Q: The target is an archaeal HTH bat-type domain-containing protein: MIEGDNMSNRLAELNLRYMQVEFSLETGVNLPGSALPEFFPMCEFITLHERTESGLICYLRLEFSHKDKLKGNYGAIKILEVISQTPNSALVKALAGGPVAMIFSRHEDAWWISPTYLNGNGMMMTIRGTTEGLRRIRTELSALVGNGFSVKLGSESLRSPEFIDLLPQKQRLVLDKAIEMGYYSRPRGCTQRDIAEAMNIKQATVSEHLQSAESKIIHSIGK

The starting minibinder is: RRDEELSEEFFEFFEDALDFLDDNDGGYVAEIRYHNDDDEEYLELRIYDDDGDVIYVERVRLR

The predicted pose of the binder on its target:
Amino acid sequence: MIEGDNMSNRLAELNLRYMQVEFSLETGVNLPGSALPEFFPMCEFITLHERTESGLICYLRLEFSHKDKLKGNYGAIKILEVISQTPNSALVKALAGGPVAMIFSRHEDAWWISPTYLNGNGMMMTIRGTTEGLRRIRTELSALVGNGFSVKLGSESLRSPEFIDLLPQKQRLVLDKAIEMGYYSRPRGCTQRDIAEAMNIKQATVSEHLQSAESKIIHSIGK
Amino acid sequence: RRDEELSEEFFEFFEDALDFLDDNDGGYVAEIRYHNDDDEEYLELRIYDDDGDVIYVERVRLR
């Protein structure tokens, strides 16, 4: 096996791609999730807790008009625990057991990342996975909703019509530079000012982007 | 049939997109869109470069 350890260390980078899938409520009309926006105008995936035979146990941010909605029973999700709430929003632990979530629960070669959400306009999924995993996702999704969804594919980051909200490209670029310069090494190989100088941007910008990237990475850790 | 044809063309564009991304390093984005209205039905593959500019467009007319 040629460079088995190198292949293992590089597998995620070399074999991983980003895919973004978007479809309307009409395209997904036969899915149980199509009714969710009536109760939760926004249902946002935060991070995965656990894959199960019944679906994905994950953390969701829900928006609603009345907290009574948190006590309801819904086909696409089952709320297991309210972690925190405001009058019109909540972070919950939930079982996402609908057919779309099951596509991701059955295999580990592709997974949701932010931004992934369901609202009155439909479903937006951002997916990271192996090439084979993304092929599987496309095939299984077509079997569920037909071919009326849009797909974007990319190797580094994805862009959409609403580019700013979906792909924090600047954060990725700054993070990659920080790693290259040894910022996360012990002892540190550089300072944030060194990174800022190398990238010709302000140090405050480096600090902001690294904090945001670190937060997202930490939230994605855990299964 | 038309459903079978759409499914086959979507698959071909999806594989073409993956092949392009495999062969070309960079921040490229490949987008596959389905268009269907009273006058025409087609599937479209677009390639965007790192700046977001469209550098390739291919369409397969279904109707």
């Amino acid at each position: 096996m040629i460079e088995g350890d190198n292949m293992s260390n590089r597998l995620a980078e070399l074999n991983l791609r980003y895919m973004q899938v978007e479809f309307s409520l009409e395209t997904g009309v036969n899915l149980p999730g199509s009714a969710l926006p009536e109760f939760f105008p926004m249902c946002e995936f935060i991070t995965l807790h656990e894959r199960t035979e019944s679906g994905l146990i994950c953390y969701l941010r829900l928006e609603f008009s009345h907290k009574d909605k948190l006590k309801g029973n819904y086909g696409a999700i089952k709320i297991l625990e309210v972690i925190s709430q405001t009058p019109n929003s909540a972070l919950v632990k939930a079982l996402a057991g609908g057919p779309v979530a099951m596509i991701f629960s059955r295999h580990e070669d592709a997974w949701w990342i932010s931004p992934t959400y369901l609202n009155g306009n439909g479903m937006m999924m951002t997916i990271r996975g192996t090439t084979e995993g993304l092929r599987r996702i496309r095939t299984e999704l077509s079997a569920l909703v037909g071919n009326g969804f849009s797909v974007k594919l990319g190797s580094e980051s994805l862009r959409s019509p609403e580019f700013i909200d979906l792909l924090p490209q600047k954060q990725r670029l700054v993070l990659d530079k920080a790693i290259e310069m040894g910022y996360y090494s012990r002892p540190r190989g550089c300072t944030q000012r060194d990174i800022a100088e190398a990238m010709n941007i302000k140090q405050a910008t480096v600090s902001e982007h690294l904090q945001s990237a670190e937060s997202k990475i930490i939230h994605s850790i855990g299964k | 049939r038309r459903d079978e044809e759409l499914s086959e063309e979507f698959f071909e564009f999806f594989e073409d997109a993956l092949d392009f991304l495999d062969d070309n390093d960079g921040g490229y984005v490949a987008e596959i869109r389905y268009h269907n209205d009273d006058d025409e039905e087609y599937l479209e593959l677009r390639i965007y470069d790192d700046d977001g500019d469209v550098i390739y467009v291919e369409r397969v007319r279904l109707r």

A: All structures and outcomes here are predictions, with no affinity measurements behind them.

Q: The first step puts Tyr28Ala and Val29Thr into the binder. What happens?

A: The pair comes out behind in the prediction and is dropped. Loop position 28 only grazes the target either way, but Val29, on the first strand, rests against the target's Lys152, and threonine gives up that contact. Losing this nonpolar packing may be the cost.

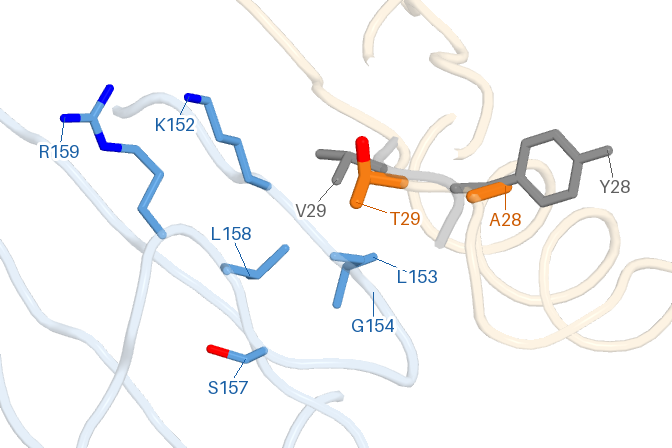
Tyr28Ala and Val29Thr near the target's Lys152, Leu153 and Gly154, with old side chains gray, new ones orange and target residues blue. Dashes in these pictures mark polar contacts in a single prediction; the discussion ignores those that don't recur across predictions.

Q: What about Gly26Pro with Asp50Ala, both in loops?

A: The prediction is about level, so the starting design stays. Pro26 settles against the target's Glu156, while the binder's Val29 loses Lys152, perhaps an even trade. Position 50 has no lasting target contact in either form.

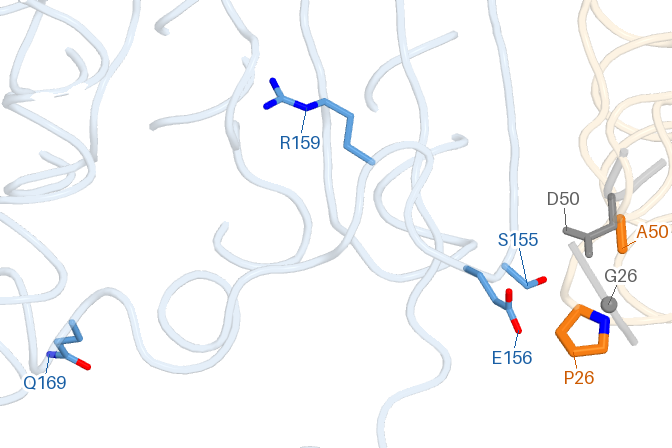
Gly26Pro and Asp50Ala, with the target's Ser155 and Glu156.

Q: And Leu18Tyr with Tyr34Phe?

A: The modelled interaction gets weaker, and neither is kept. Leu18, on the first helix, touches the target's Thr131, Arg135 and Leu153. The bulkier tyrosine keeps Leu153 but turns to Arg17 and hydrogen-bonds to the backbone of the target's own Tyr18. On the strand, position 34 trades the target's Gly148 for Asn147. The binder shifts, and its Phe10 and Phe14 lose some packing, which may outweigh the new contacts.

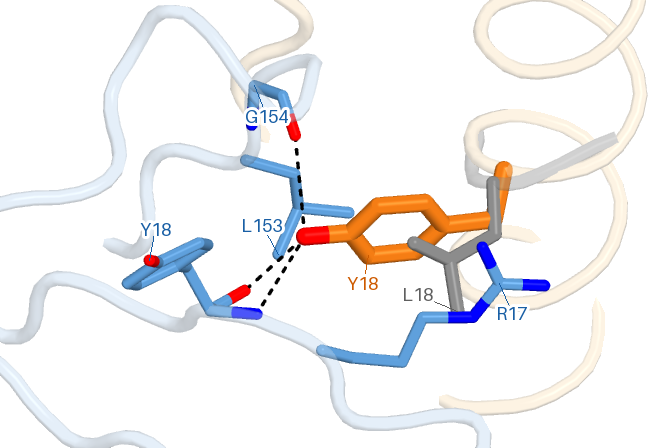
Leu18Tyr beside the target's Arg17, Tyr18 and Leu153, with the old binder laid onto the new pose.

Q: How do Phe14Met and Ala17Ser fare in the first helix?

A: They give a predicted loss and are discarded. Phe14 sits among the target's Met19, Leu134, Arg135, Arg138, Val151 and Leu153. Methionine misses Met19 and Val151, suggesting that it fills this largely hydrophobic pocket less well. Position 17 just brushes the target's Leu153 either way.

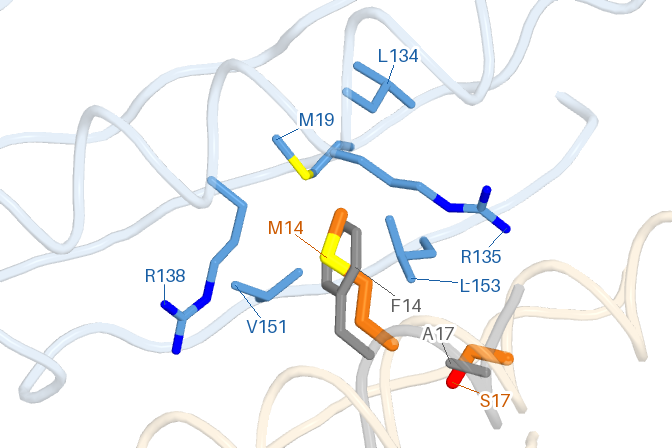
Phe14Met and Ala17Ser, with the target's Met19, Leu134, Val151 and Leu153.

Q: What does Tyr34Ile do alone?

A: It comes out ahead in the prediction and becomes the best design so far. Tyrosine lies against the target's Gly148, whereas isoleucine hardly reaches it. The binder shifts, however, and its Arg33 now meets the target's Ser150. Isoleucine suits strands and may let this one settle better.

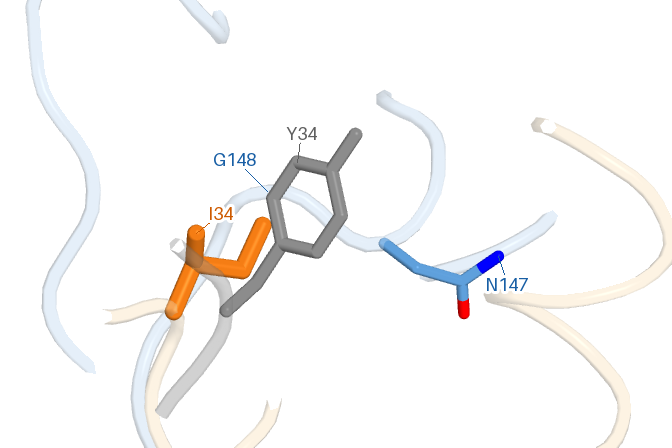
Tyr34Ile near the target's Asn147 and Gly148.

Q: On that design, what of Ser7Asp and Phe11Ala?

A: This is expected to be a stronger binder, and both carry forward. Ser7, in the first helix, only skims the target's Asn147; aspartate forms a salt bridge with Arg138 and a hydrogen bond with Ser142. Position 11 has little contact before or after. The charge pairing is the likelier cause, though neither mutation appears alone.

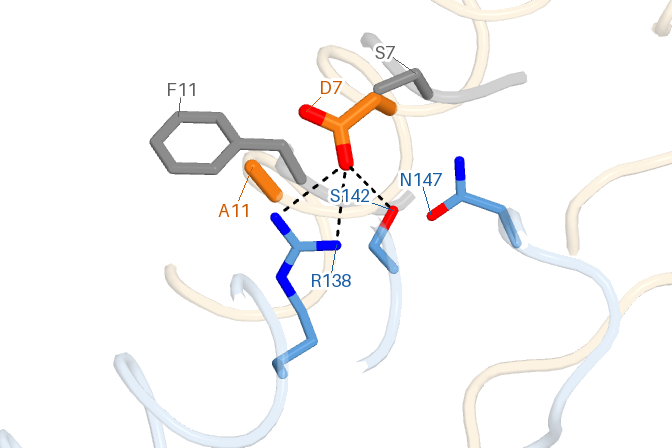
Ser7Asp and Phe11Ala, with the target's Arg138, Ser142 and Asn147.

Q: And Asp22Ala, further along that helix?

A: The prediction hardly moves, so Asp22 stays. Alanine removes a salt bridge with the target's Arg17, which apparently contributes little, perhaps because water competes for those charges.

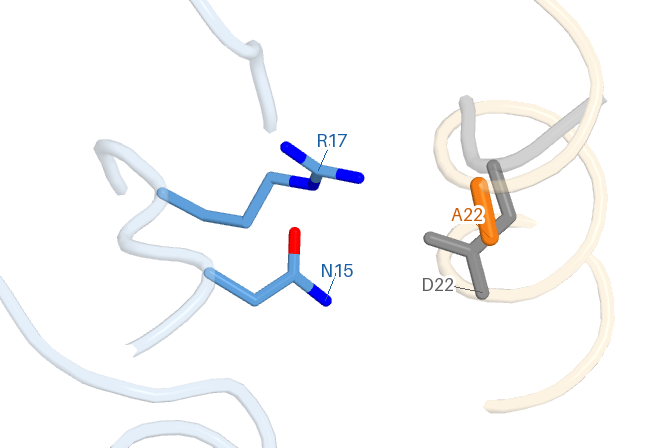
Asp22Ala near the target's Asn15 and Arg17.

Q: What follows from Asp7Glu with Phe14Trp?

A: A large predicted loss, so both are dropped. Glutamate keeps aspartate's bonds to the target's Arg138 and Ser142. Tryptophan stays in the pocket but loses Val151, and the binder's Glu15 stops packing against the target's Arg135. The larger ring may fit poorly.

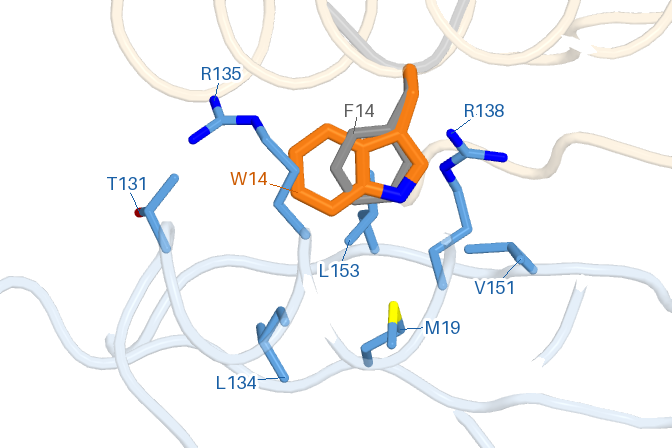
Phe14Trp among the target's Met19, Arg135, Val151 and Leu153, with the old binder laid onto the new pose.

Q: How about Tyr28Asn and Ala30Arg?

A: They come out far behind in the prediction and are not kept. Asn28 loses tyrosine's faint loop contacts. Ala30 makes a backbone hydrogen bond with the target's Leu153, and with arginine that bond disappears. The strand pairing slips, moving the binder's Ile32 from Val151 to Leu153. The binder's Arg33 ends up beside the target's similarly charged Lys152, and Asp7 loses its salt bridge. This misalignment probably explains the damage.

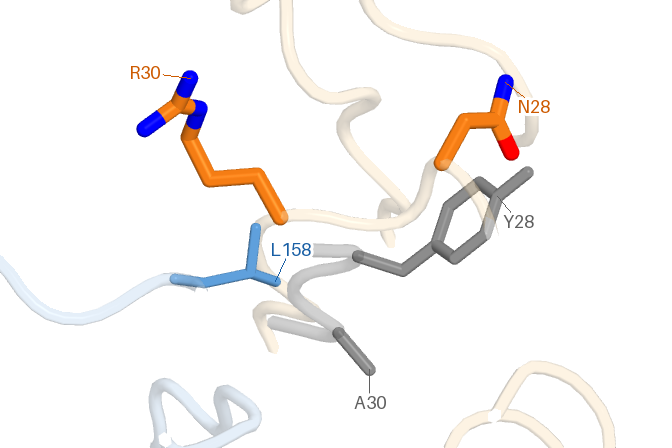
Ala30Arg and Tyr28Asn with the target's Leu158, the old binder laid onto the new pose.

Q: Where do Phe10Tyr and Ala17Val lead?

A: To a weaker modelled interaction, so both are set aside. Tyrosine keeps the contacts of helix residue Phe10 with the target's Arg138, Asn147, Phe149 and Val151, adding a hydrogen bond to Phe149's backbone. Val17 reaches the target's Leu153, but the binder's Leu18 loses it. Crowding is possible, though the contacts give no clear explanation.

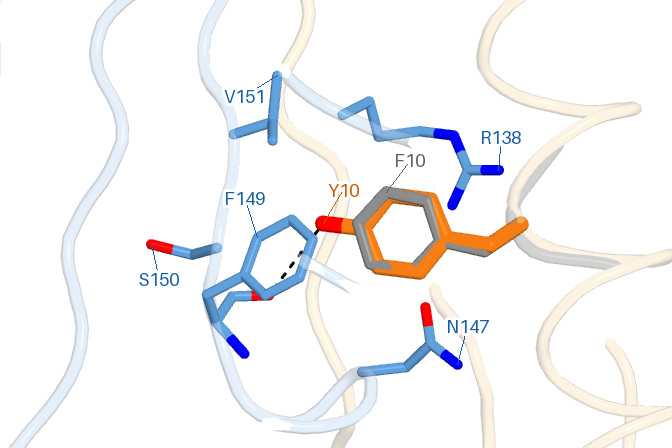
Phe10Tyr beside the target's Arg138, Asn147, Phe149 and Val151.

Q: What about Asp7Glu with Phe14Gln?

A: The result is expected to be a weaker binder and is dropped. Glu7 again preserves aspartate's bonds. Gln14 hydrogen-bonds to the target's Arg138 but abandons the hydrophobic residues around it, which seems a poor exchange.

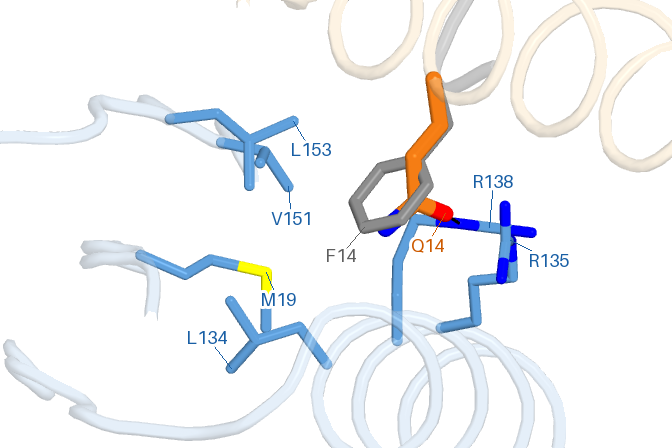
Phe14Gln with the target's Met19, Leu134, Arg138 and Val151.

Q: And Phe10Arg with Gly26Pro?

A: There is no clear predicted change, and neither is adopted. Arg10 gives up the target's Val151 and hydrogen-bonds to Asn147 and the Phe149 backbone, but its positive charge lies near Arg138. Pro26 again meets the target's Glu156. New contacts may offset the repulsion, and position 10 seems not to need a ring.

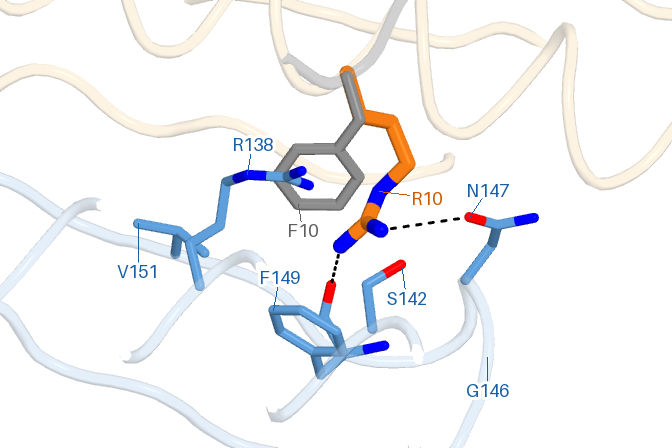
Phe10Arg near the target's Arg138, Asn147 and Phe149.

Q: What does Ala17Gly do alone?

A: The prediction is essentially unchanged, so the best design so far stands. Alanine's slight touch on the target's Leu153 vanishes, apparently at little cost.

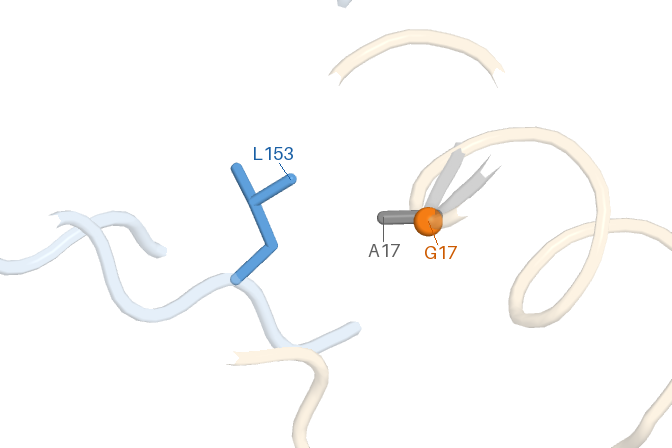
Ala17Gly beside the target's Leu153.

Q: And Phe10Gln together with Ala17Gly?

A: This step brings a predicted gain, and both are kept. Glutamine lets go of the target's Val151 but still lies against Arg138, Asn147 and Phe149, now hydrogen-bonding to Arg138 and to Asn147's side chain and backbone. The binder's Asp7 also gains a bond to Asn147. Since Ala17Gly alone is neutral, glutamine probably deserves the credit: its amide suits these polar neighbours without arginine's repulsion.

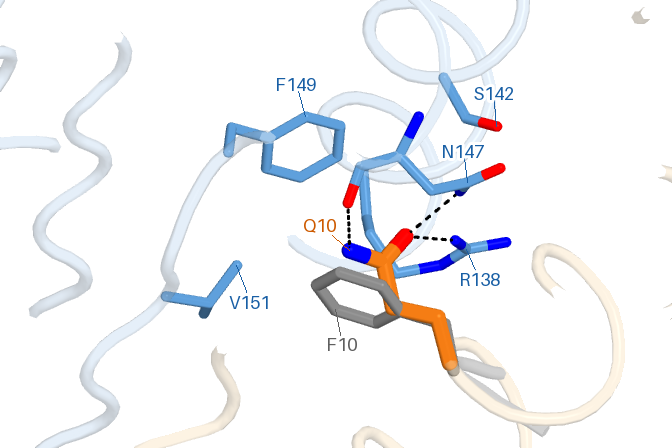
Phe10Gln among the target's Arg138, Ser142, Asn147 and Phe149.

Q: How do Phe14Leu and Glu31Thr fare?

A: They fall far behind in the prediction and are discarded. Phe14 fills the pocket and Glu31, on the strand, lies against the target's Lys152. The variant has no reliable placement on the target, so its contacts cannot show which mutation is responsible.

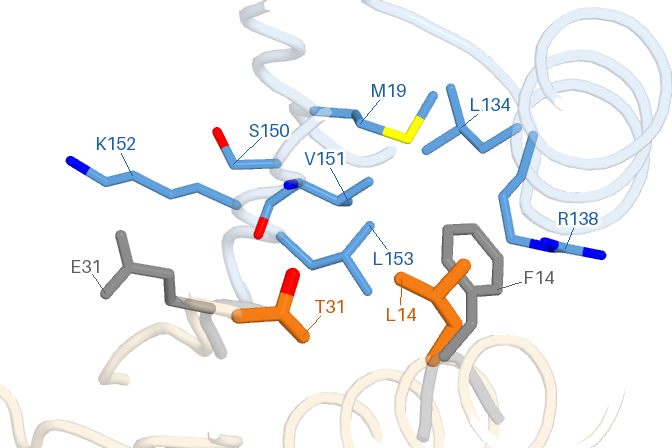
Phe14Leu and Glu31Thr near the target's Met19, Val151 and Lys152, with the variant laid onto the earlier design's pose.

Q: What about Glu15Tyr and Val29Leu?

A: The modelled interaction gets much weaker, and both are dropped. Tyr15, on the helix, still touches the target's Arg135 but cannot make glutamate's salt bridge. Leu29 keeps valine's contact with the target's Lys152, while the binder's Gln10 stops packing against Arg138. The lost charge pair is a plausible cause, though not an isolated one.

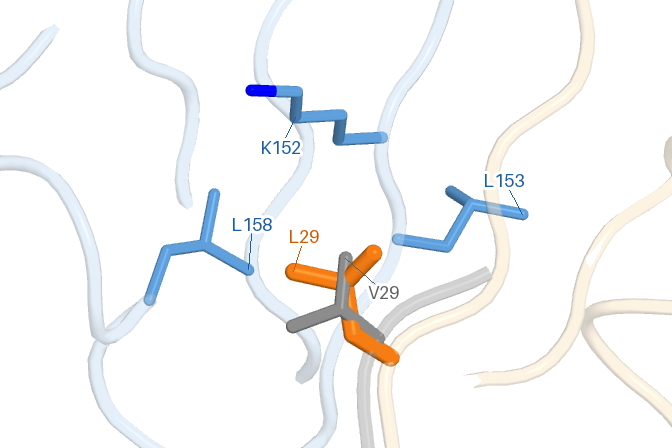
Val29Leu near the target's Lys152, Leu153 and Leu158.

Q: Which design is best overall?

A: The one carrying Ser7Asp, Phe10Gln, Phe11Ala, Ala17Gly and Tyr34Ile, which comes out far ahead of the start in the prediction: RRDEELDEEQAEFFEDGLDFLDDNDGGYVAEIRIHNDDDEEYLELRIYDDDGDVIYVERVRLR

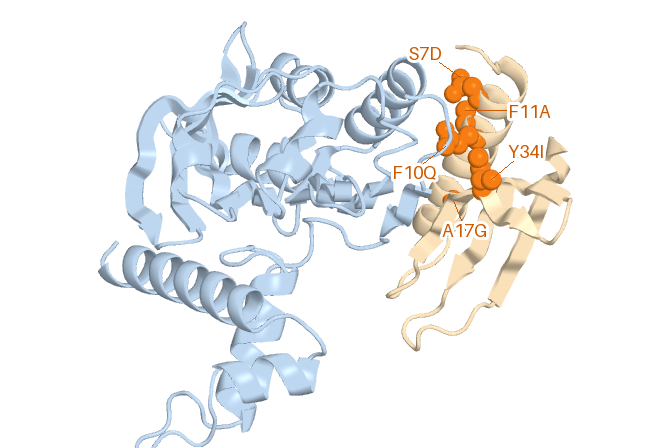
The final complex, with the target pale blue, the binder pale orange and side chains differing from the start as orange spheres.

Q: What does this target want from a binder?

A: The predictions favor a helix with phenylalanine at 14, in the pocket by the target's Met19, Leu134, Val151 and Leu153, and leucine nearby at 18. Polar partners complete it: Asp7 and Gln10 for the target's Arg138, Ser142 and Asn147, and Glu15 for Arg135. Alongside, they favor a strand whose Ala30 and Ile32 pair by backbone with the target's Leu153 and Val151, with Val29 and Glu31 against Lys152, Arg33 against Ser150, and isoleucine at 34.

They disfavor designs that replace Phe14, put tyrosine at 15 or 18, or put arginine at 30, though each of those mutations comes paired with another. Alanine or glycine serves at 17, and the salt bridge at 22 appears dispensable.